# Nanobody substitutions against tubulin-specific chaperone A

A lone tyrosine, the only aromatic residue of the site, sits on a helical surface dominated by glutamate and aspartate, with isoleucines, a lysine and a threonine scattered among them. The surface belongs to tubulin-specific chaperone A from Morchella, or possibly to one domain of that protein. All structures and outcomes described here were computed, and none was measured in a binding experiment.

Target sequence: MLFRLTARSLLTPRAPPTRTLASTSFSGRNPVDIKVDEISEQYAIAKDELEIAVEETEKRSIYAADDRATVREELEKLENLYRDSVSTLPAEQGEEIRRRVEQRIREFRNAVQELNKADLED

Starting nanobody: QVQLVESGGGSVQAGGSLRLSCVASGDTSSIRALGWFRQAPGKEREGVAALRTRSGATYYADSVKGRFTVSLDNAKNTVYLQMNSLKPEDTALYYCAAEPYGSGSGGPFGGFAYWGQGTQVTVSA

The predicted pose of the binder on its target:
């Protein structure tokens, strides 16, 4: 008589899928990287506006004061995004954000302060 | 390439309002600014209003400040010009225009490289 009637009865249940690590379920984007990307995008927008405002200020364009005001608005957005990112994450993650972006933001803030001196000459 | 199609022009009496629309299509992610220009008969084309697409910053010619408003609906890729308190001197052919990144040009009305066909606005006294 034959053999084998039990082998495929699946006496060994297939193990349930192991818990997928969060990184595999969400494709590797941790909160720090997401925030740094957001900050970097806002920085690029603000920097483009700063370059325009510097050029227009040097030319004494009738639009220069408006461009300087735009830069101040974009800096405010950048500062808020940075501050919120650092304060809403655990301290270790907030410190990593600070290490990755703070120097750029500080240098940009200083450049805007220097540019704003032109408001006194207008 | 970017295509721009204006609409909303027409005739109106002084003090009236019109809203111009411009639908942008094609490679719109490459556009730094959208704007409105106008050209009256016998005059040079002049910038009227412009909007930077990423910052939302707006710029106006002095002659229209407080009367005209430019806005953008990103979902529809449509820029608008709301024209209030219209005057006979606002009579012109109005163009929608787009400034690509990298144009290297001076000021909020420089560097516009893509142009619509124009829509006529006529304001009667």
């Amino acid at each position: 008589m034959l053999f084998r009637l039990t082998a495929r009865s699946l006496l060994t249940p297939r193990a349930p899928p192991t818990r997928t690590l969060a990184s595999t379920s969400f494709s590797g984007r941790n909160p720090v990287d997401i925030k740094v990307d957001e900050i970097s995008e806002q920085y690029a927008i603000a920097k483009d506006e700063l370059e325009i405002a510097v050029e227009e200020t040097e030319k004494r364009s009738i639009y220069a004061a408006d461009d300087r005001a735009t830069v101040r608005e974009e800096l405010e957005k950048l500062e808020n995004l940075y501050r919120d990112s650092v304060s809403t994450l655990p301290a270790e993650q907030g410190e990593e954000i600070r290490r990755r972006v703070e120097q750029r933001i500080r240098e940009f803030r200083n450049a805007v302060q220097e540019l704003n001196k032109a408001d006194l000459e207008d | 390439q970017v295509q721009l199609v204006e609409s909303g022009g027409g005739s109106v009496q002084a003090g009236g309002s019109l809203r111009l629309s411009c639908v942008a299509s094609g490679d719109t992610s490459s556009i730094r600014a959208l704007g409105w220009f106008r050209q009256a008969p016998g005059k040079e084309r002049e910038g009227v209003a412009a909007l930077r697409t990423r910052s939302g910053a707006t710029y106006y010619a002095d002659s229209v400040k407080g009367r005209f408003t430019v806005s953008l609906d990103n979902a529809k890729n449509t820029v608008y010009l709301q024209m209030n308190s219209l005057k006979p001197e606002d009579t012109a052919l109005y163009y929608c225009a787009a400034e690509p990144y990298g144009s290297g040009s001076g000021g909020p009305f420089g560097g516009f490289a893509y142009w619509g066909q124009g829509t006529q606005v006529t304001v009667s006294a």

The binder was a 125-residue nanobody, numbered sequentially along its chain rather than by an antibody scheme. At the start, it could not be placed on the target with confidence. Each trial made one substitution in the current lead, the best design up to that point, and was compared with it.

## Trial 1: position 59

Histidine in place of the binder's Tyr59, in CDR2, was predicted to be highly advantageous. The nanobody now took up a defined pose, in which His59 lay against the target's Tyr63 and formed a hydrogen bond with its Asp67. The smaller ring may have fitted this spot more easily while still offering a polar nitrogen, although there was no reliable earlier pose to compare. This variant became the current lead.

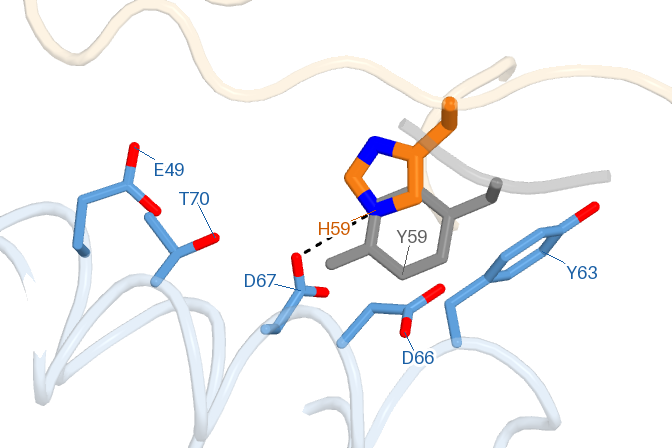
Histidine (orange) in place of the binder's Tyr59 (gray), with the target's Glu49, Tyr63, Asp66, Asp67 and Thr70 in blue. Each close-up shows one of several predicted models, with close polar atoms joined by dashes; a bond that most other predictions lack is treated as absent in the text.

## Trial 2: position 32

With methionine in place of Arg32, in CDR1, predicted affinity decreased sharply. The arginine had formed a salt bridge with the target's Asp48 and rested on its Ile52, whereas methionine only grazed Ile52. The pose moved, and the binder's Ser55 lost its packing against the target's Glu74. Removing a positive charge from such an acidic surface, with nothing else pairing with Asp48, was a plausible cause. Arg32 was kept.

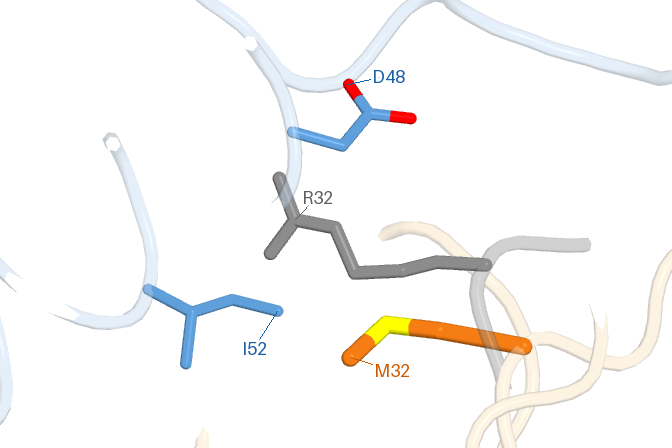
Methionine in place of the binder's Arg32, with the target's Asp48 and Ile52.

## Trial 3: position 28

Isoleucine in place of Thr28, also in CDR1, was predicted to be tolerated, with no clear gain or loss. Neither side chain made lasting contact with the target, so the extra hydrophobic surface apparently had nothing to pack against. The current lead was unchanged.

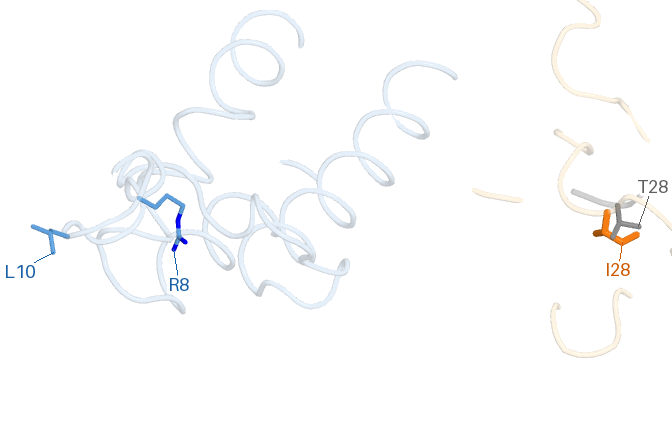
Isoleucine in place of the binder's Thr28, with the target's Arg8 and Leu10.

## Trial 4: position 106

Aspartate in place of Gly106, in CDR3, left predicted affinity about the same. Glycine had just brushed the target's Lys59, and aspartate brushed both Lys59 and Glu56 without forming a salt bridge.

The pose shifted, however. The binder's Arg54 took over from Arg32 as the partner of the target's Asp48, and the binder's His59 lost its hydrogen bond to Asp67. These rearrangements brought no net benefit, and the substitution was not carried forward.

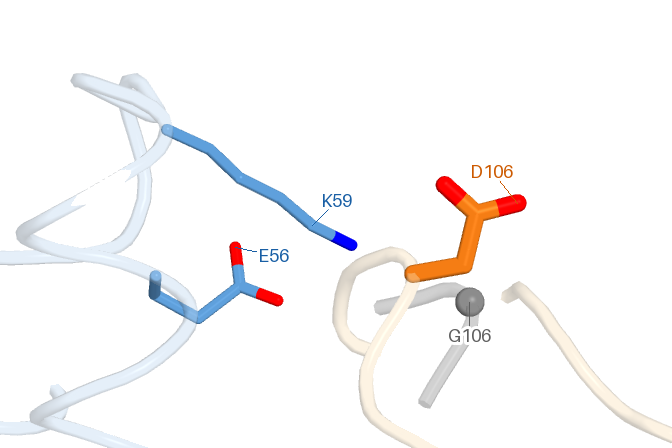
Aspartate in place of the binder's Gly106, with the target's Glu56 and Lys59.

## Trial 5: position 106

Serine in place of the same Gly106 was computed to be unfavorable. It formed a hydrogen bond with the target's Lys59, which glycine had hardly reached, so the contacts did not explain the decline. Simple crowding seemed unlikely, because the larger aspartate had been tolerated. An added hydrogen bond was evidently no guarantee of a better prediction, and Gly106 stayed.

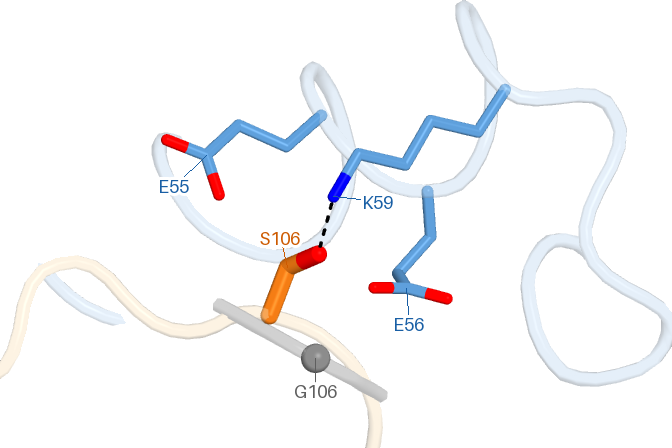
Serine in place of the binder's Gly106, with the target's Glu55, Glu56 and Lys59.

## Trial 6: position 29

Lysine in place of Ser29, in CDR1, was computed to be neutral. Like the serine, it found no consistent partner on the target. A positive charge suits an acidic site in principle, but this one was presumably too far from the carboxylates to matter. The current lead retained Ser29.

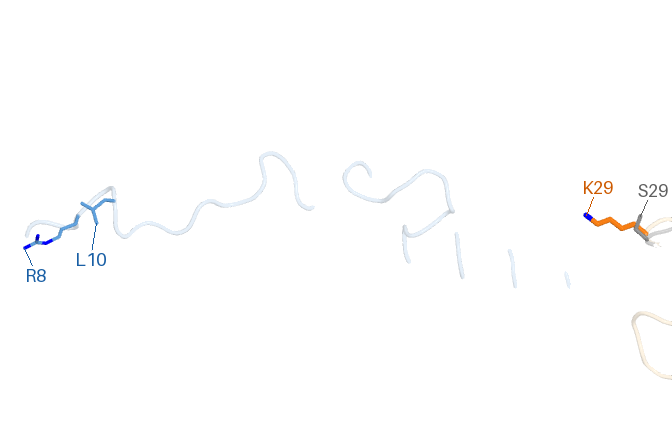
Lysine in place of the binder's Ser29, with the target's Arg8 and Leu10.

## Trial 7: position 32

Lysine in place of Arg32 was predicted to be tolerated. The lysine did not reproduce the salt bridge with the target's Asp48 and made only glancing contact with its Ile52. As the pose shifted, though, the binder's Arg54 paired with Asp48.

Methionine had made similarly little contact here and had fared much worse. The difference may have been that the lysine variant kept its positive charge and still supplied Asp48 with a partner. With no gain, Arg32 remained.

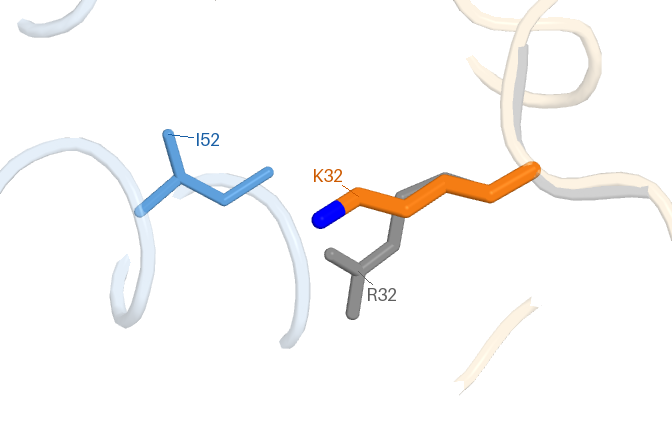
Lysine in place of the binder's Arg32, with the target's Ile52 and the old binder superimposed on the new pose.

## Trial 8: position 105

Predicted affinity increased with tyrosine in place of Ser105, in CDR3. Serine had packed against the target's Glu55 and formed a hydrogen bond with Glu56. Tyrosine instead lay across the target's Ile52 and Glu56, and its broad ring probably covered more of the nonpolar surface there.

Elsewhere, the binder's Arg32 lost hold of both Asp48 and Ile52, while Arg54 again stepped in at Asp48. This variant, carrying His59 and Tyr105, became the current lead.

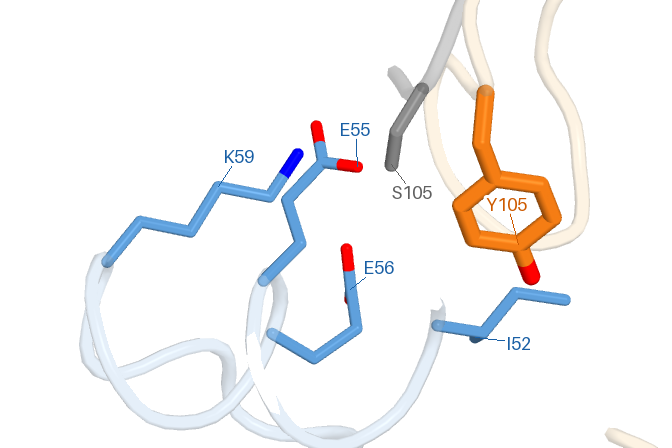
Tyrosine in place of the binder's Ser105, with the target's Ile52, Glu55, Glu56 and Lys59.

## Trial 9: position 55

Tyrosine in place of the binder's Ser55, in CDR2, was predicted to be severely damaging. The serine had nestled against the target's Glu49 and Glu74, with a hydrogen bond to Glu49. The tyrosine variant had no dependable pose, so its contacts could not be assessed. The ring was probably too bulky for a space that suited a small hydroxyl side chain. Ser55 was kept.

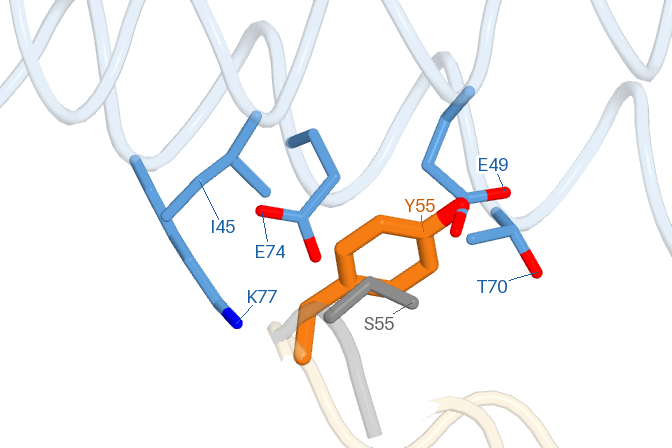
Tyrosine in place of the binder's Ser55, superimposed on the earlier design's pose, with the target's Ile45, Glu49, Thr70, Glu74 and Lys77.

## Trial 10: position 57

Glycine in place of Ala57, in CDR2, was computed to be strongly unfavorable. Alanine had made only light contact with the target's Glu49 and Thr70, yet without it the model could no longer settle on a pose. The lost contact alone seemed too slight to account for this, and glycine may also have loosened the loop. The substitution was dropped.

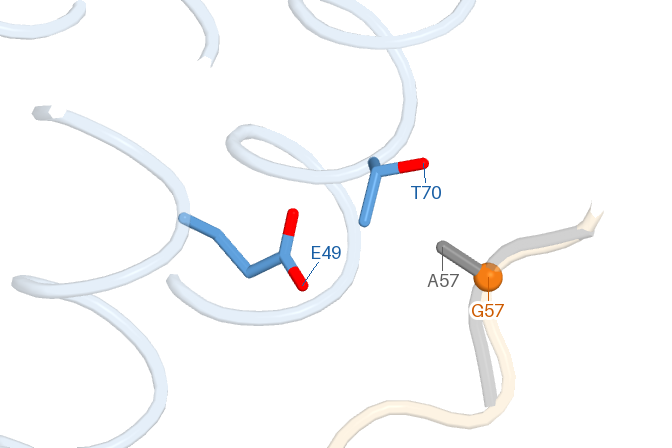
Glycine in place of the binder's Ala57, superimposed on the earlier design's pose, with the target's Glu49 and Thr70.

## Trial 11: position 57

Proline in place of Ala57 was computed to be favorable. Its ring packed against the target's Thr70, which alanine had only skimmed. Proline also restricts the backbone, so the results at this position were consistent with a preference for a firmer loop and a little more nonpolar bulk.

The binder's Arg32 recovered its salt bridge with the target's Asp48 and its packing on Ile52, and the binder's Tyr101 came to rest on Asp48. In exchange, Arg54 released Asp48 and His59 lost its hydrogen bond to Asp67. Pro57 joined His59 and Tyr105 in the current lead.

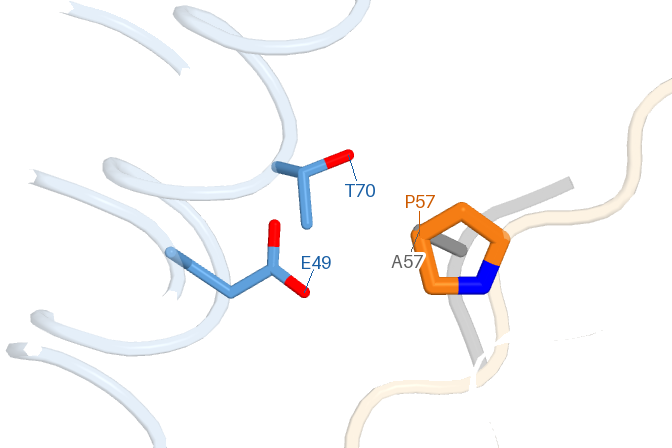
Proline in place of the binder's Ala57, with the target's Glu49 and Thr70.

## Trial 12: position 108

Alanine in place of Pro108, in CDR3, caused a large decrease in predicted affinity. Both residues packed against the target's Tyr63, and the only contact lost was that between the binder's Arg32 and the target's Ile52. This hardly explained so large an effect. Proline may have held CDR3 in shape or presented a better surface to the aromatic ring, and it was retained.

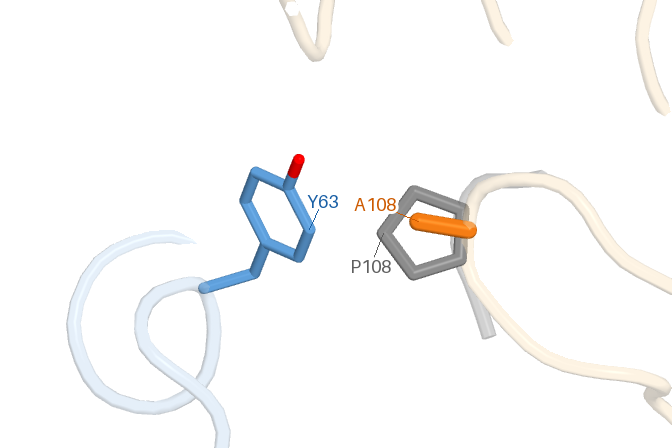
Alanine in place of the binder's Pro108, with the target's Tyr63 and the old binder superimposed on the new pose.

## Trial 13: position 106

Aspartate in place of Gly106, now tried alongside Tyr105 and Pro57, was again predicted to be tolerated. Both residues stayed at the fringe of the target's Lys59, and the opposite charges still formed no salt bridge. The current lead kept its glycine.

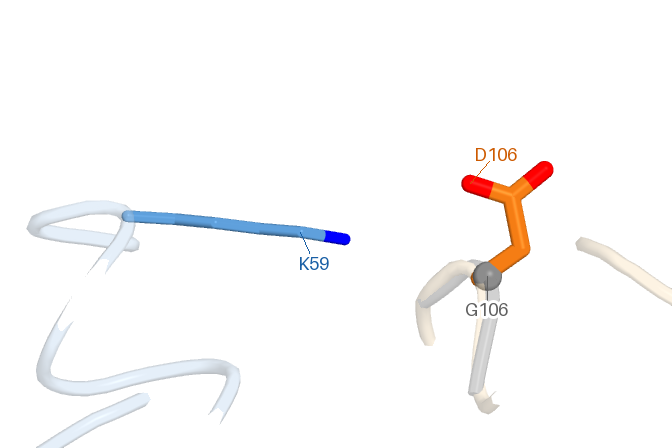
Aspartate in place of the binder's Gly106, with the target's Lys59.

## Trial 14: position 105

With aspartate in place of Tyr105, predicted affinity fell steeply. Tyrosine had covered the target's Ile52 and Glu56 while its backbone formed a hydrogen bond with Glu55. No reliable pose remained for the variant. Since the small, neutral serine had supported a pose earlier, loss of the ring was probably not the whole cause, and repulsion from Glu55 and Glu56 likely contributed. Tyr105 stayed.

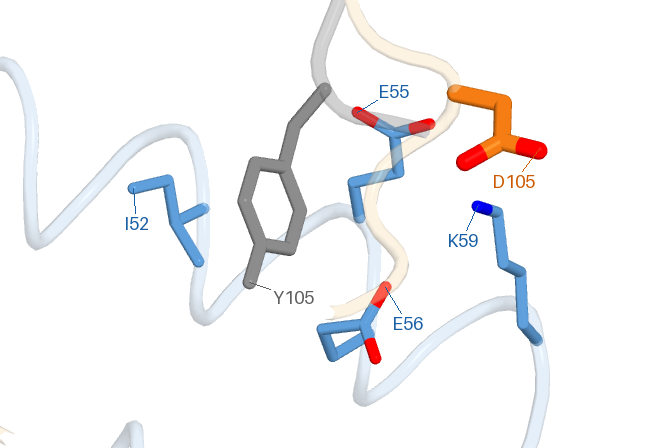
Aspartate in place of the binder's Tyr105, superimposed on the earlier design's pose, with the target's Ile52, Glu55, Glu56 and Lys59.

## Trial 15: position 52

Phenylalanine in place of the binder's Arg52, in CDR2, was predicted to be very damaging. The arginine had formed salt bridges with the target's Glu49 and Asp67 while packing against its Ile52. With phenylalanine, the nanobody could not be positioned with any certainty. An aromatic ring might suit the isoleucine, but it cannot balance the carboxylates, which probably explained the loss. Arg52 was kept.

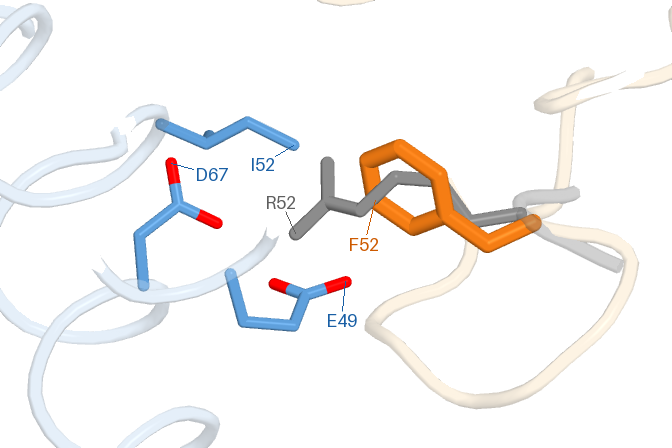
Phenylalanine in place of the binder's Arg52, superimposed on the earlier design's pose, with the target's Glu49, Ile52 and Asp67.

## The final design

The best design overall came from trial 11 and carried histidine in place of Tyr59, tyrosine in place of Ser105 and proline in place of Ala57. It was computed to be far more favorable than the starting nanobody, and its interface was predicted with confidence.

Final nanobody: QVQLVESGGGSVQAGGSLRLSCVASGDTSSIRALGWFRQAPGKEREGVAALRTRSGPTHYADSVKGRFTVSLDNAKNTVYLQMNSLKPEDTALYYCAAEPYGSGYGGPFGGFAYWGQGTQVTVSA

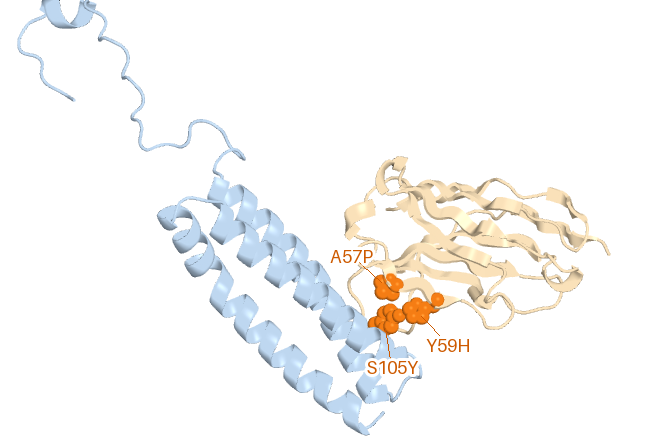
The final complex, with the target in pale blue, the binder in pale orange and the side chains that differ from the start as orange spheres.

## What this target wants from a binder

The predictions favored positive side chains placed within reach of the target's carboxylates. The binder's Arg52 paired with Glu49 and Asp67, Arg32 with Asp48, and Arg54 with Glu41, and these arginines also packed against the target's Ile52 or Ile45. Lysine was tolerated at position 32, where Arg54 could take over the pairing with Asp48.

Around these charges, the predictions favored rings at selected binder positions: His59 and Pro108 against the target's Tyr63, Pro57 against Thr70, and Tyr105 across Ile52 and Glu56. Position 55 did better with a small serine beside the target's Glu49 and Glu74. The binder's Tyr101 packed against Asp48, but neither it nor Arg54 was tested by substitution.

The predictions argued against nonpolar replacements for the binder's Arg32 or Arg52, a bulky ring at 55, glycine at 57, a negative charge at 105, serine at 106 and alanine at 108. The substitutions tried at positions 28 and 29, which had no stable contact with the target, offered no predicted gain.